Scientist: The target is the bacterial regulatory protein RecX: MKDKFKNPIPELVPDEVYIRLKEQNIIDEKAVRDYLIRKKFRELRSQKISAGDAIDYIREEYPYLQFDTIRKIVYQINKSNFS

The starting antibody Fv, numbered sequentially along each chain, is: VH: EVKLEESGGGLVQPGGSMKLSCAASGFIFSNLDIDWVRQSPEKGLEWVAEIYIGPPPIAIHYAESVKGRFTVSRDDSKSSVYLQMNSLRAEDTGIYYCSGMFLIYWGQGTLVTVSA VL: QVVLTQSPGIMSASPGEKVTITCSASSSVRRVYWFQQKPGTSPKLWIYSTSDNASGVPARFRGSGSGTSYSLTISRMEAEDAATYYCQQESRNSQTFGGGTKLEIK

Predicted structure:
């Protein structure tokens, strides 16, 4: 790791690759945010935290998002349909 | 269009067994939370069980009144969740709903009557 | 397990009247949710997280409260608001509903 930059998605891409993509402005920051929200929701749910408490915990990190917005993100409503 | 549809209800004797089905269409099945909720005139709405179907680990939770008697399961090939009900009691009588995505989507319910 | 006690169990209100339904918890909860149910239909989630109206819910509905004391207020009753209202909470791996309040139009 050369540059001490935080790669928020190390399970998807190596740190060096992430830094290169970010430098070229080809990272979709909203998509990265939504991925992190879903990942956190699944972590909280695996710890037997209720869905409502999990969403409210996420709202502490993203206070500009409404409860229903986070709910739609974590259940992937109206954003991705798998065939 | 998203839909939840319950089936499998009917008349059963105390101590008997019954299996309810919840068919989910139009959902991303691997992302569902499904709750079973029942309703009776005496008690109103009563939560029964939850299954979080999303990526591992899977979480399943039961109301204390049904623990040890009811079991939730899933069949991904049919996009379905099931409620196996054993050792049924008169107090289990009611309309059983499956509900999803934080209690936003509800089926129409299936009636379970436990009577001698 | 948290017990939710709704009051009143049944009430009538005239068009334009202010309606308040209460939900009392046996121990402190972080939030409640409200459901509306009309005869012959499934419940509908009406209020998220104590005070956030669900999509399509008229602004005349307002949820409030904290700790053990919560309420649902309709600023001006309309005929379409006649329904049964349930409060609900979720905590730790348990969900409970209140006993319901049947709201009738006079």
């Amino acid at each position: 790791m050369k540059d001490k930059f935080k790669n928020p998605i190390p399970e998807l891409v190596p740190d060096e690759v992430y830094i290169r993509l970010k430098e070229q402005n080809i990272i979709d920051e909203k998509a990265v945010r939504d991925y992190l929200i879903r990942k956190k929701f699944r972590e909280l749910r695996s710890q037997k935290i209720s869905a409502g408490d999990a969403i409210d915990y996420i709202r502490e990190e993203y206070p500009y998002l409404q409860f229903d917005t986070i709910r739609k993100i974590v259940y992937q409503i109206n954003k991705s349909n798998f065939s | 269009e998203v839909k939840l549809e319950e089936s499998g209800g009917g008349l059963v004797q105390p101590g008997g067994s019954m299996k309810l089905s919840c068919a989910a269409s139009g959902f991303i099945f691997s992302n569902l939370d499904i709750d079973w909720v029942r309703q009776s005139p005496e008690k109103g709405l009563e939560w029964v069980a939850e299954i979080y179907i999303g990526p591992p680990p899977i979480a399943i939770h039961y109301a204390e009144s049904v623990k040890g008697r009811f079991t939730v399961s899933r069949d991904d090939s049919k996009s379905s969740v099931y409620l196996q009900m054993n050792s049924l009691r008169a107090e289990d009588t009611g309309i059983y709903y499956c509900s999803g995505m934080f209690l936003i989507y509800w089926g129409q319910g299936t009636l379970v009557t436990v009577s001698a | 397990q948290v017990v939710l006690t709704q009051s009143p169990g049944i009430m009538s209100a005239s068009p334009g009247e202010k309606v308040t339904i209460t939900c009392s918890a046996s121990s402190s909860v972080r939030r409640v949710y409200w459901f509306q149910q009309k005869p012959g239909t499934s419940p509908k989630l009406w209020i998220y997280s104590t005070s956030d109206n669900a999509s399509g819910v008229p602004a005349r509905f307002r949820g409030s409260g904290s700790g053990t004391s919560y309420s649902l207020t309709i600023s001006r009753m309309e005929a379409e608001d006649a329904a049964t209202y349930y409060c609900q909470q979720e905590s730790r791996n348990s969900q409970t509903f209140g006993g319901g309040t049947k709201l009738e139009i006079k």

Colleague: Every structure and outcome here is computed rather than measured, with each swap's effect inferred from how a model rates the predicted interface.

Scientist: What does heavy-chain D33L do together with light-chain Y33Q/Y48W?

Colleague: That mutant is predicted to be strongly deleterious. Heavy-chain D33 normally forms a salt bridge with target R45 and a hydrogen bond to target Y75, while both light-chain tyrosines rest against target F67. With all three replaced, the antibody has no reliable placement, and no single swap can be blamed.

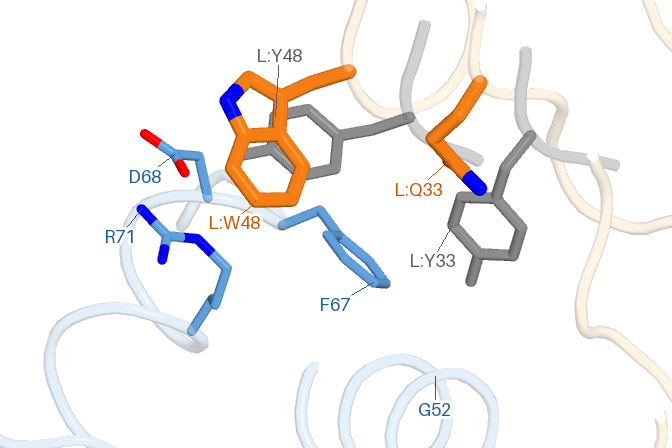
Light-chain Y33Q/Y48W is shown with target G52, F67, D68 and R71, with old side chains gray, new ones orange and target residues blue. The close-ups each come from a single predicted structure, whose polar contacts are dashed; a bond that most other predictions lack is treated as absent in the text.

Scientist: How about heavy-chain D33T/Y52W/P57L, across CDR-H1 and CDR-H2?

Colleague: It is much less likely to bind, by the model. Besides the aspartate's bonds, it puts at risk the tyrosine's contacts with target F41 and R45 and the proline's with target S46. The new complex is too uncertain to show what survives.

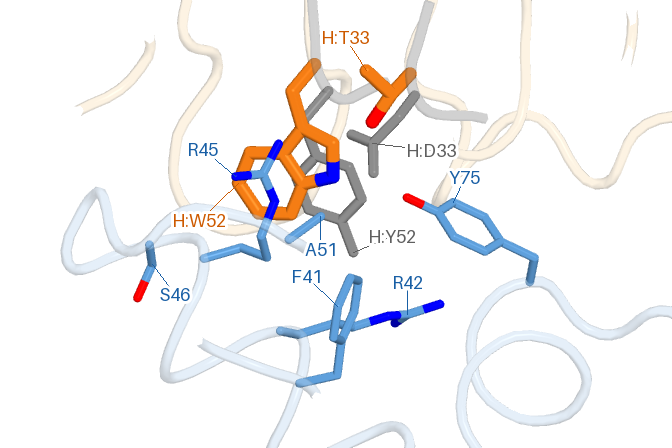
Heavy-chain D33T/Y52W appears with target F41, R42, R45, S46, A51 and Y75.

Scientist: And light-chain D52G, in CDR-L2?

Colleague: That is expected to hurt. The aspartate pairs with target R59, whereas glycine makes no lasting contact. Light-chain Y48 also loses its hydrogen bonds to target D68 and R71, so the salt bridge may steady the surrounding patch.

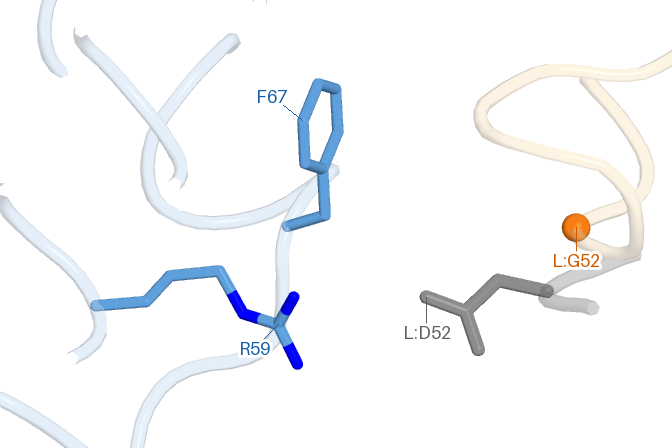
Light-chain D52G is shown beside target R59 and F67.

Scientist: What happens with heavy-chain D33W alone?

Colleague: It is computed to be highly unfavorable. A bulky, neutral indole cannot replace the carboxylate's attraction to target R45, and the model finds no dependable docking.

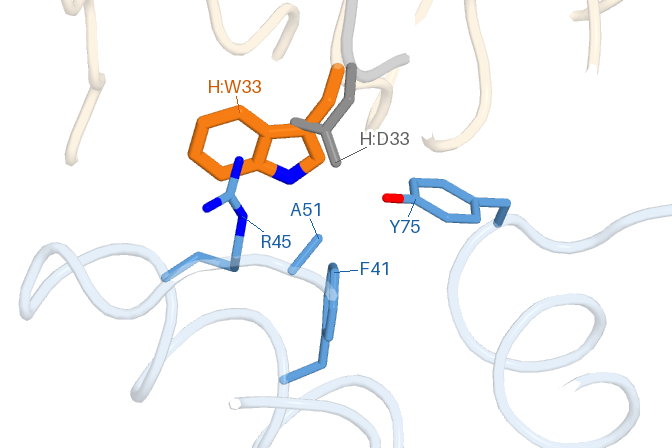
Heavy-chain D33W is laid onto the working design's pose, near target F41, R45, A51 and Y75.

Scientist: And heavy-chain D33Y?

Colleague: That is predicted to diminish binding sharply, leaving the pose uncertain. Tyrosine can hydrogen-bond, but the site beside target R45 and Y75 seems to prefer something short and acidic.

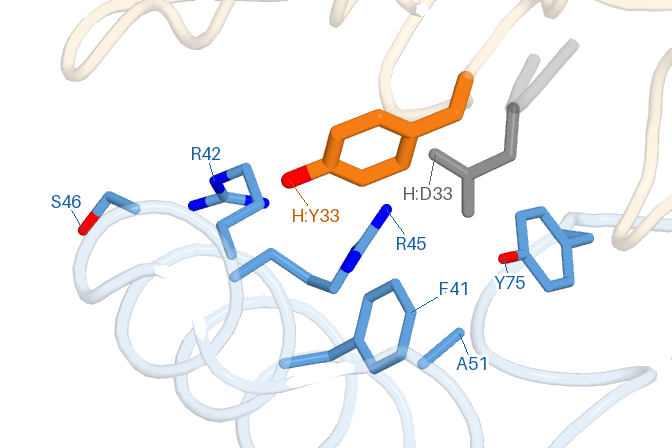
Heavy-chain D33Y is drawn with target F41, R42, R45, S46, A51 and Y75.

Scientist: What about light-chain Y48R, in the framework?

Colleague: It is predicted to be deleterious. The tyrosine lies against target F67, D68 and R71, hydrogen-bonding to the latter two. Arginine gives up the aromatic ring, which may matter, but its own contacts cannot be read with confidence.

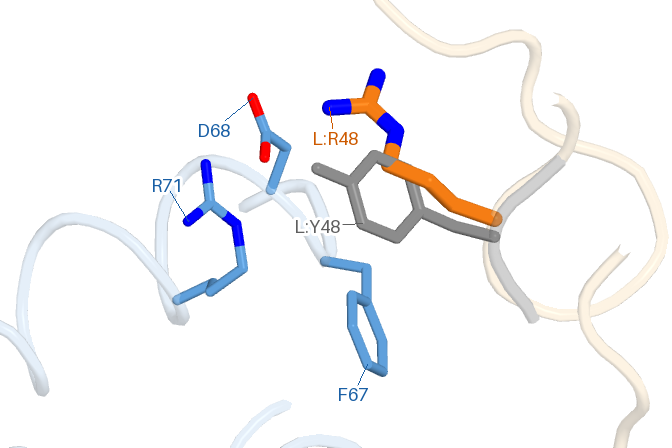
Light-chain Y48R is overlaid on the working design's pose, with target F67, D68 and R71.

Scientist: How does light-chain Y48H/R92W fare?

Colleague: It is predicted to be neutral, so the starting sequence remains the working design. Histidine keeps only the contact with target F67. In CDR-L3, tryptophan covers target K48 and I49, where arginine merely grazed K48. Gains and losses may cancel.

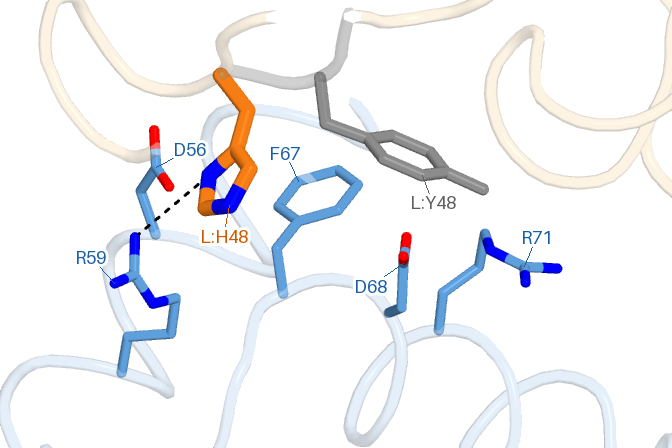
Light-chain Y48H appears with target D56, R59, F67, D68 and R71.

Scientist: What about heavy-chain I104A, in CDR-H3?

Colleague: It is expected to help, and becomes the working design. Alanine touches target R71 just as isoleucine does, so the extra bulk seems unnecessary. Elsewhere, light-chain S49 gains a hydrogen bond to target D56 and heavy-chain P57 leaves target S46, suggesting a small resettling.

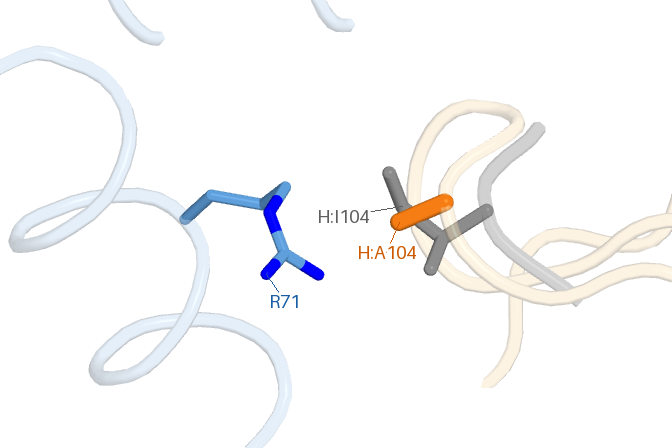
Heavy-chain I104A is shown beside target R71.

Scientist: What does light-chain D52N do on that background?

Colleague: It is computed to be very unfavorable. Asparagine has aspartate's shape but lacks the charge to form a salt bridge with target R59, and no convincing pose emerges. Together with the glycine mutant, this suggests that the charge matters.

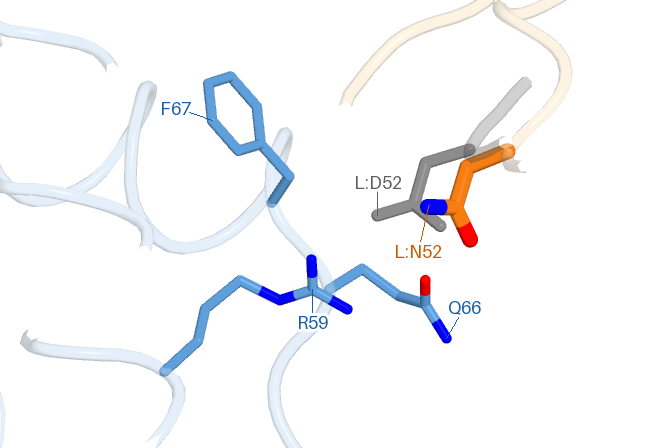
Light-chain D52N is drawn with target R59, Q66 and F67.

Scientist: And heavy-chain N31Y with light-chain R30Y/D52Y?

Colleague: By the model, that is far less likely to bind. The heavy-chain asparagine hydrogen-bonds to target R42 and Q76, the light-chain arginine brushes target D53, and the aspartate pairs with target R59. The tyrosines cannot be placed reliably. Losing the acid is a plausible cause, though it is not isolated here.

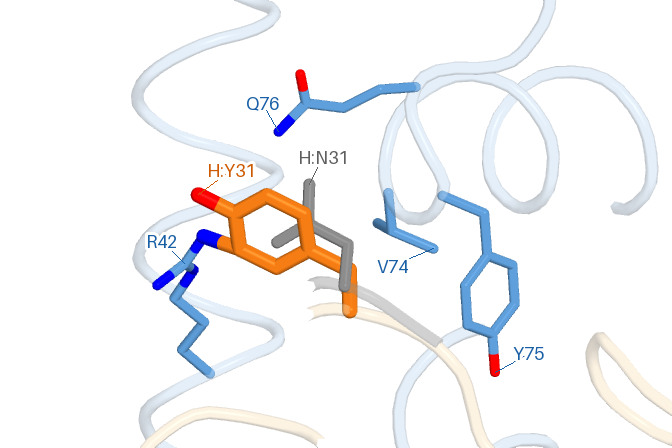
Heavy-chain N31Y appears with target R42, V74, Y75 and Q76.

Scientist: What about the charge reversal heavy-chain E50R, in CDR-H2?

Colleague: It is predicted to be neutral and is not kept. A salt bridge to target R45 gives way to two neighboring positive charges, which should cost something. New contacts from heavy-chain N31 to target F41, R42 and V74 may compensate, but others are lost, so the contacts do not fully explain this tolerance.

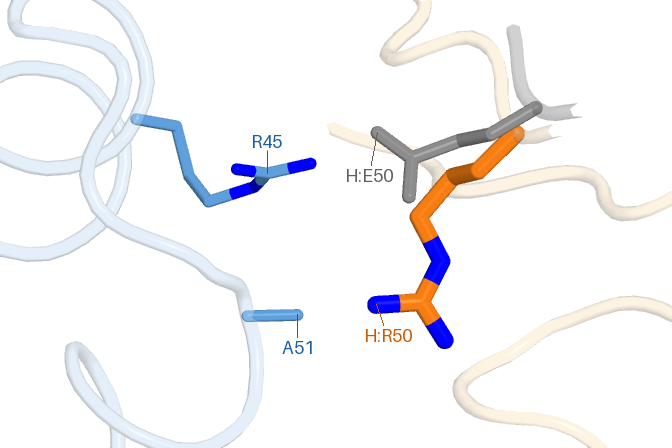
Heavy-chain E50R is shown with target R45 and A51.

Scientist: How does heavy-chain D33L do by itself?

Colleague: It is expected to hurt badly. Leucine is close to aspartate in size but offers neither a charge for target R45 nor a hydrogen bond for target Y75, and the docking becomes uncertain. Bulk alone therefore seems unlikely to explain this position's sensitivity.

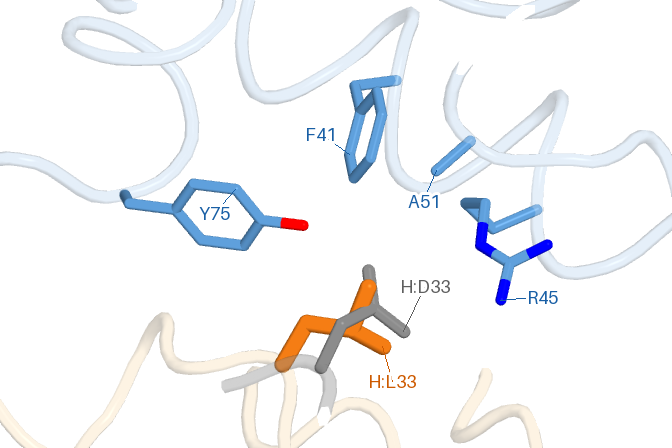
Heavy-chain D33L is drawn with target F41, R45, A51 and Y75.

Scientist: And heavy-chain M101A, in CDR-H3?

Colleague: That is predicted to be beneficial and is carried forward. Alanine retains the backbone hydrogen bond to target R71 and the contact with target Y75. It gives up target I77, which heavy-chain F27 now meets, while light-chain R92 settles against target K48. Trimming methionine may let other loops approach.

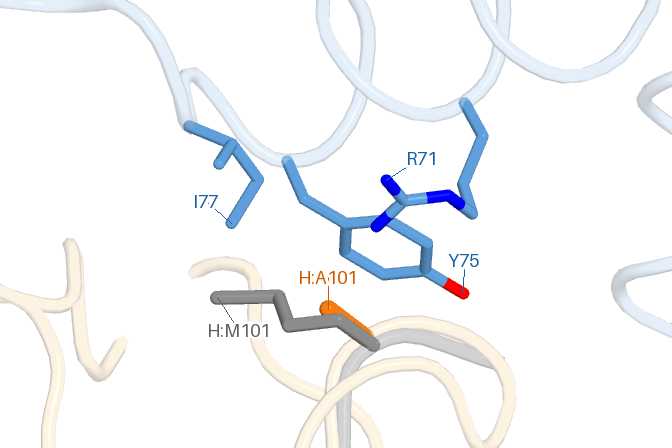
Heavy-chain M101A appears with target R71, Y75 and I77.

Scientist: What comes of heavy-chain N31V/I53V, in CDR-H1 and CDR-H2?

Colleague: The pair is predicted to boost binding and joins the working design. Asparagine's hydrogen bonds to target R42 and Q76 give way to a valine nestled against target Y75 and Q76. Both valines make backbone hydrogen bonds to target R42, though the isoleucine had no stable contact, and heavy-chain D33 gains a salt bridge to that arginine. The loops may fit better, but neither swap can take sole credit.

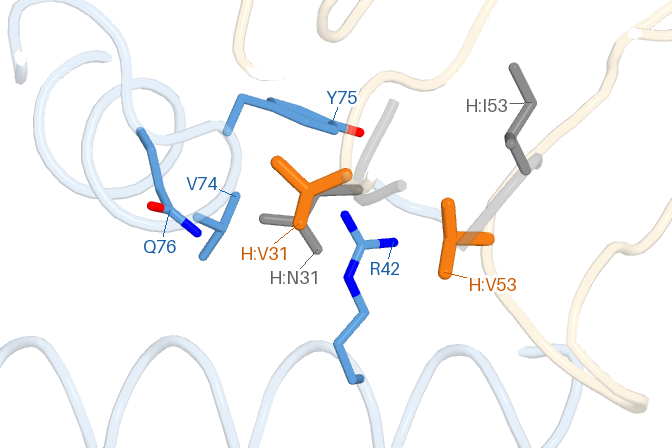
Heavy-chain N31V/I53V is shown with target R42, V74, Y75 and Q76.

Scientist: How about heavy-chain I28L/F102L with light-chain Y33W?

Colleague: This mutant is computed to be unfavorable. Heavy-chain L28 still meets target Q76, and light-chain W33 still meets target F67. In CDR-H3, leucine keeps phenylalanine's contacts with target A51 and F67 but loses G52 and R71. Its shorter reach may be responsible, though the other swaps could contribute.

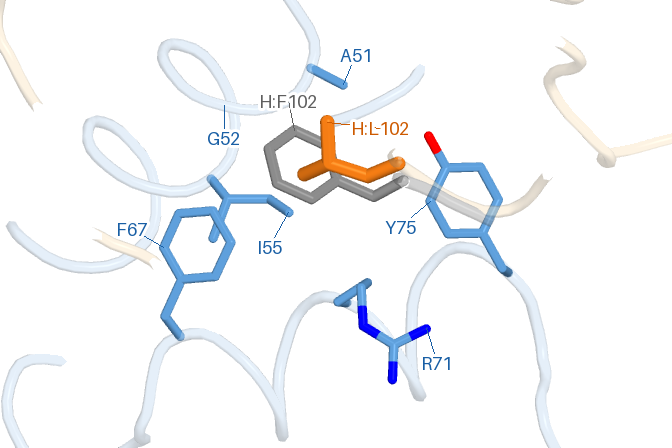
Heavy-chain F102L is drawn with target A51, G52, I55, F67, R71 and Y75.

Scientist: What does light-chain Y48R do in the current working design?

Colleague: It is predicted to diminish binding here too. Arginine touches target F67 and forms a salt bridge with target D68, but loses tyrosine's hold on target R71. The bonds from heavy-chain V31, D33 and V53 to target R42 also disappear. The new charge pair apparently cannot repay those losses.

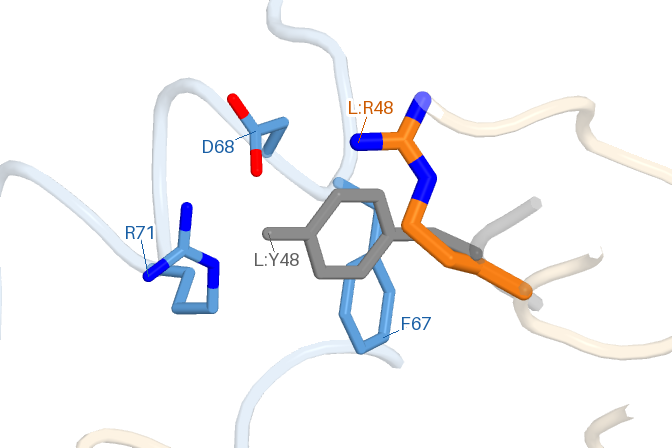
Light-chain Y48R appears beside target F67, D68 and R71.

Scientist: And heavy-chain G54I/P57G/F102M?

Colleague: It is more likely to bind, by the model, and becomes the working design. In CDR-H2, isoleucine reaches target R45 and S46 where glycine had no regular partner, while position 57 stays unengaged. Methionine keeps target A51, F67 and R71, trading G52 for I55 and Y75. The added packing may outweigh losing heavy-chain D33's salt bridge to target R45 and heavy-chain A101's backbone bond to target R71, although the swaps' effects cannot be separated.

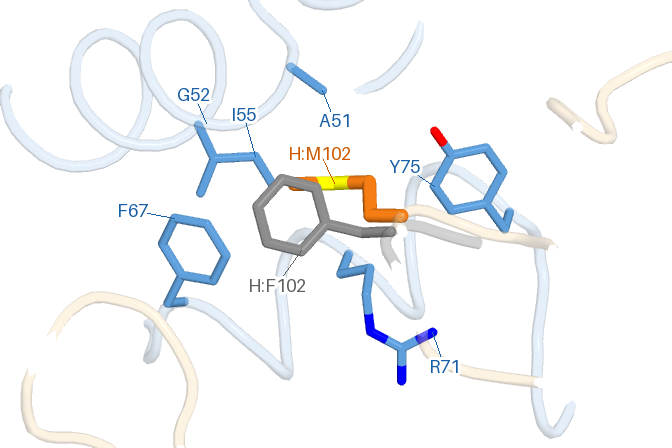
Heavy-chain F102M is shown with target A51, G52, I55, F67, R71 and Y75.

Scientist: What about heavy-chain F27L/L32P/Y52W?

Colleague: It is predicted to be severely deleterious. In CDR-H1, position 27 lets go of target I77 and position 32 loses its faint touch on target Y75. Tryptophan keeps tyrosine's contact with target R45, but heavy-chain E50 loses its salt bridge there, and heavy-chain V31 loses its hold on target R42 and Y75. Proline may distort the loop, though it is not tested alone.

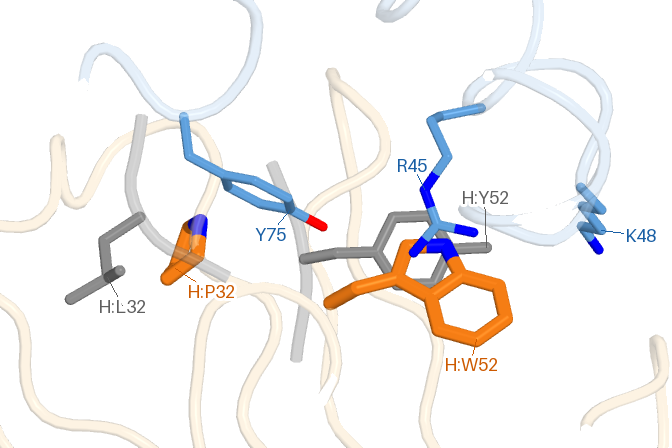
Heavy-chain L32P/Y52W is drawn with target R45, K48 and Y75.

Scientist: Which design comes out best overall?

Colleague: The one carrying heavy-chain N31V/I53V/G54I/P57G/M101A/F102M/I104A and the original light chain. It has a confidently modelled interface and is predicted to be far more likely to bind than the start: VH: EVKLEESGGGLVQPGGSMKLSCAASGFIFSVLDIDWVRQSPEKGLEWVAEIYVIPPGIAIHYAESVKGRFTVSRDDSKSSVYLQMNSLRAEDTGIYYCSGAMLAYWGQGTLVTVSA VL: QVVLTQSPGIMSASPGEKVTITCSASSSVRRVYWFQQKPGTSPKLWIYSTSDNASGVPARFRGSGSGTSYSLTISRMEAEDAATYYCQQESRNSQTFGGGTKLEIK

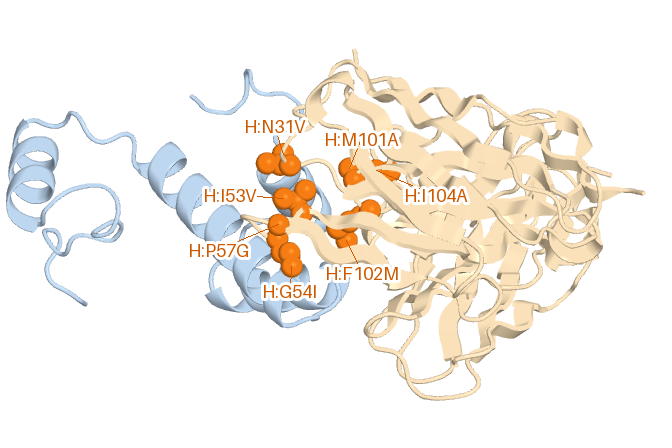
The whole final complex shows the target in pale blue, the binder in pale orange and the changed side chains as orange spheres.

Scientist: So what does RecX want from a binder?

Colleague: The predictions favor aspartate at heavy-chain 33, facing target Y75 and R42 or R45, and at light-chain 52, facing target R59. They also favor a ring at light-chain 48 against target F67, with tyrosine adding hydrogen bonds. Light-chain R31 pairs with target D53 and D56, though it is never varied.

In the heavy chain, they favor small side chains at 101 and 104 and, within the combinations tried, valines at 31 and 53, isoleucine at 54 and a flexible methionine at 102 reaching target I55, F67 and Y75. They argue against replacing either key aspartate with a neutral residue or putting arginine at light-chain 48, and more tentatively against leucine at heavy-chain 102 or proline at heavy-chain 32.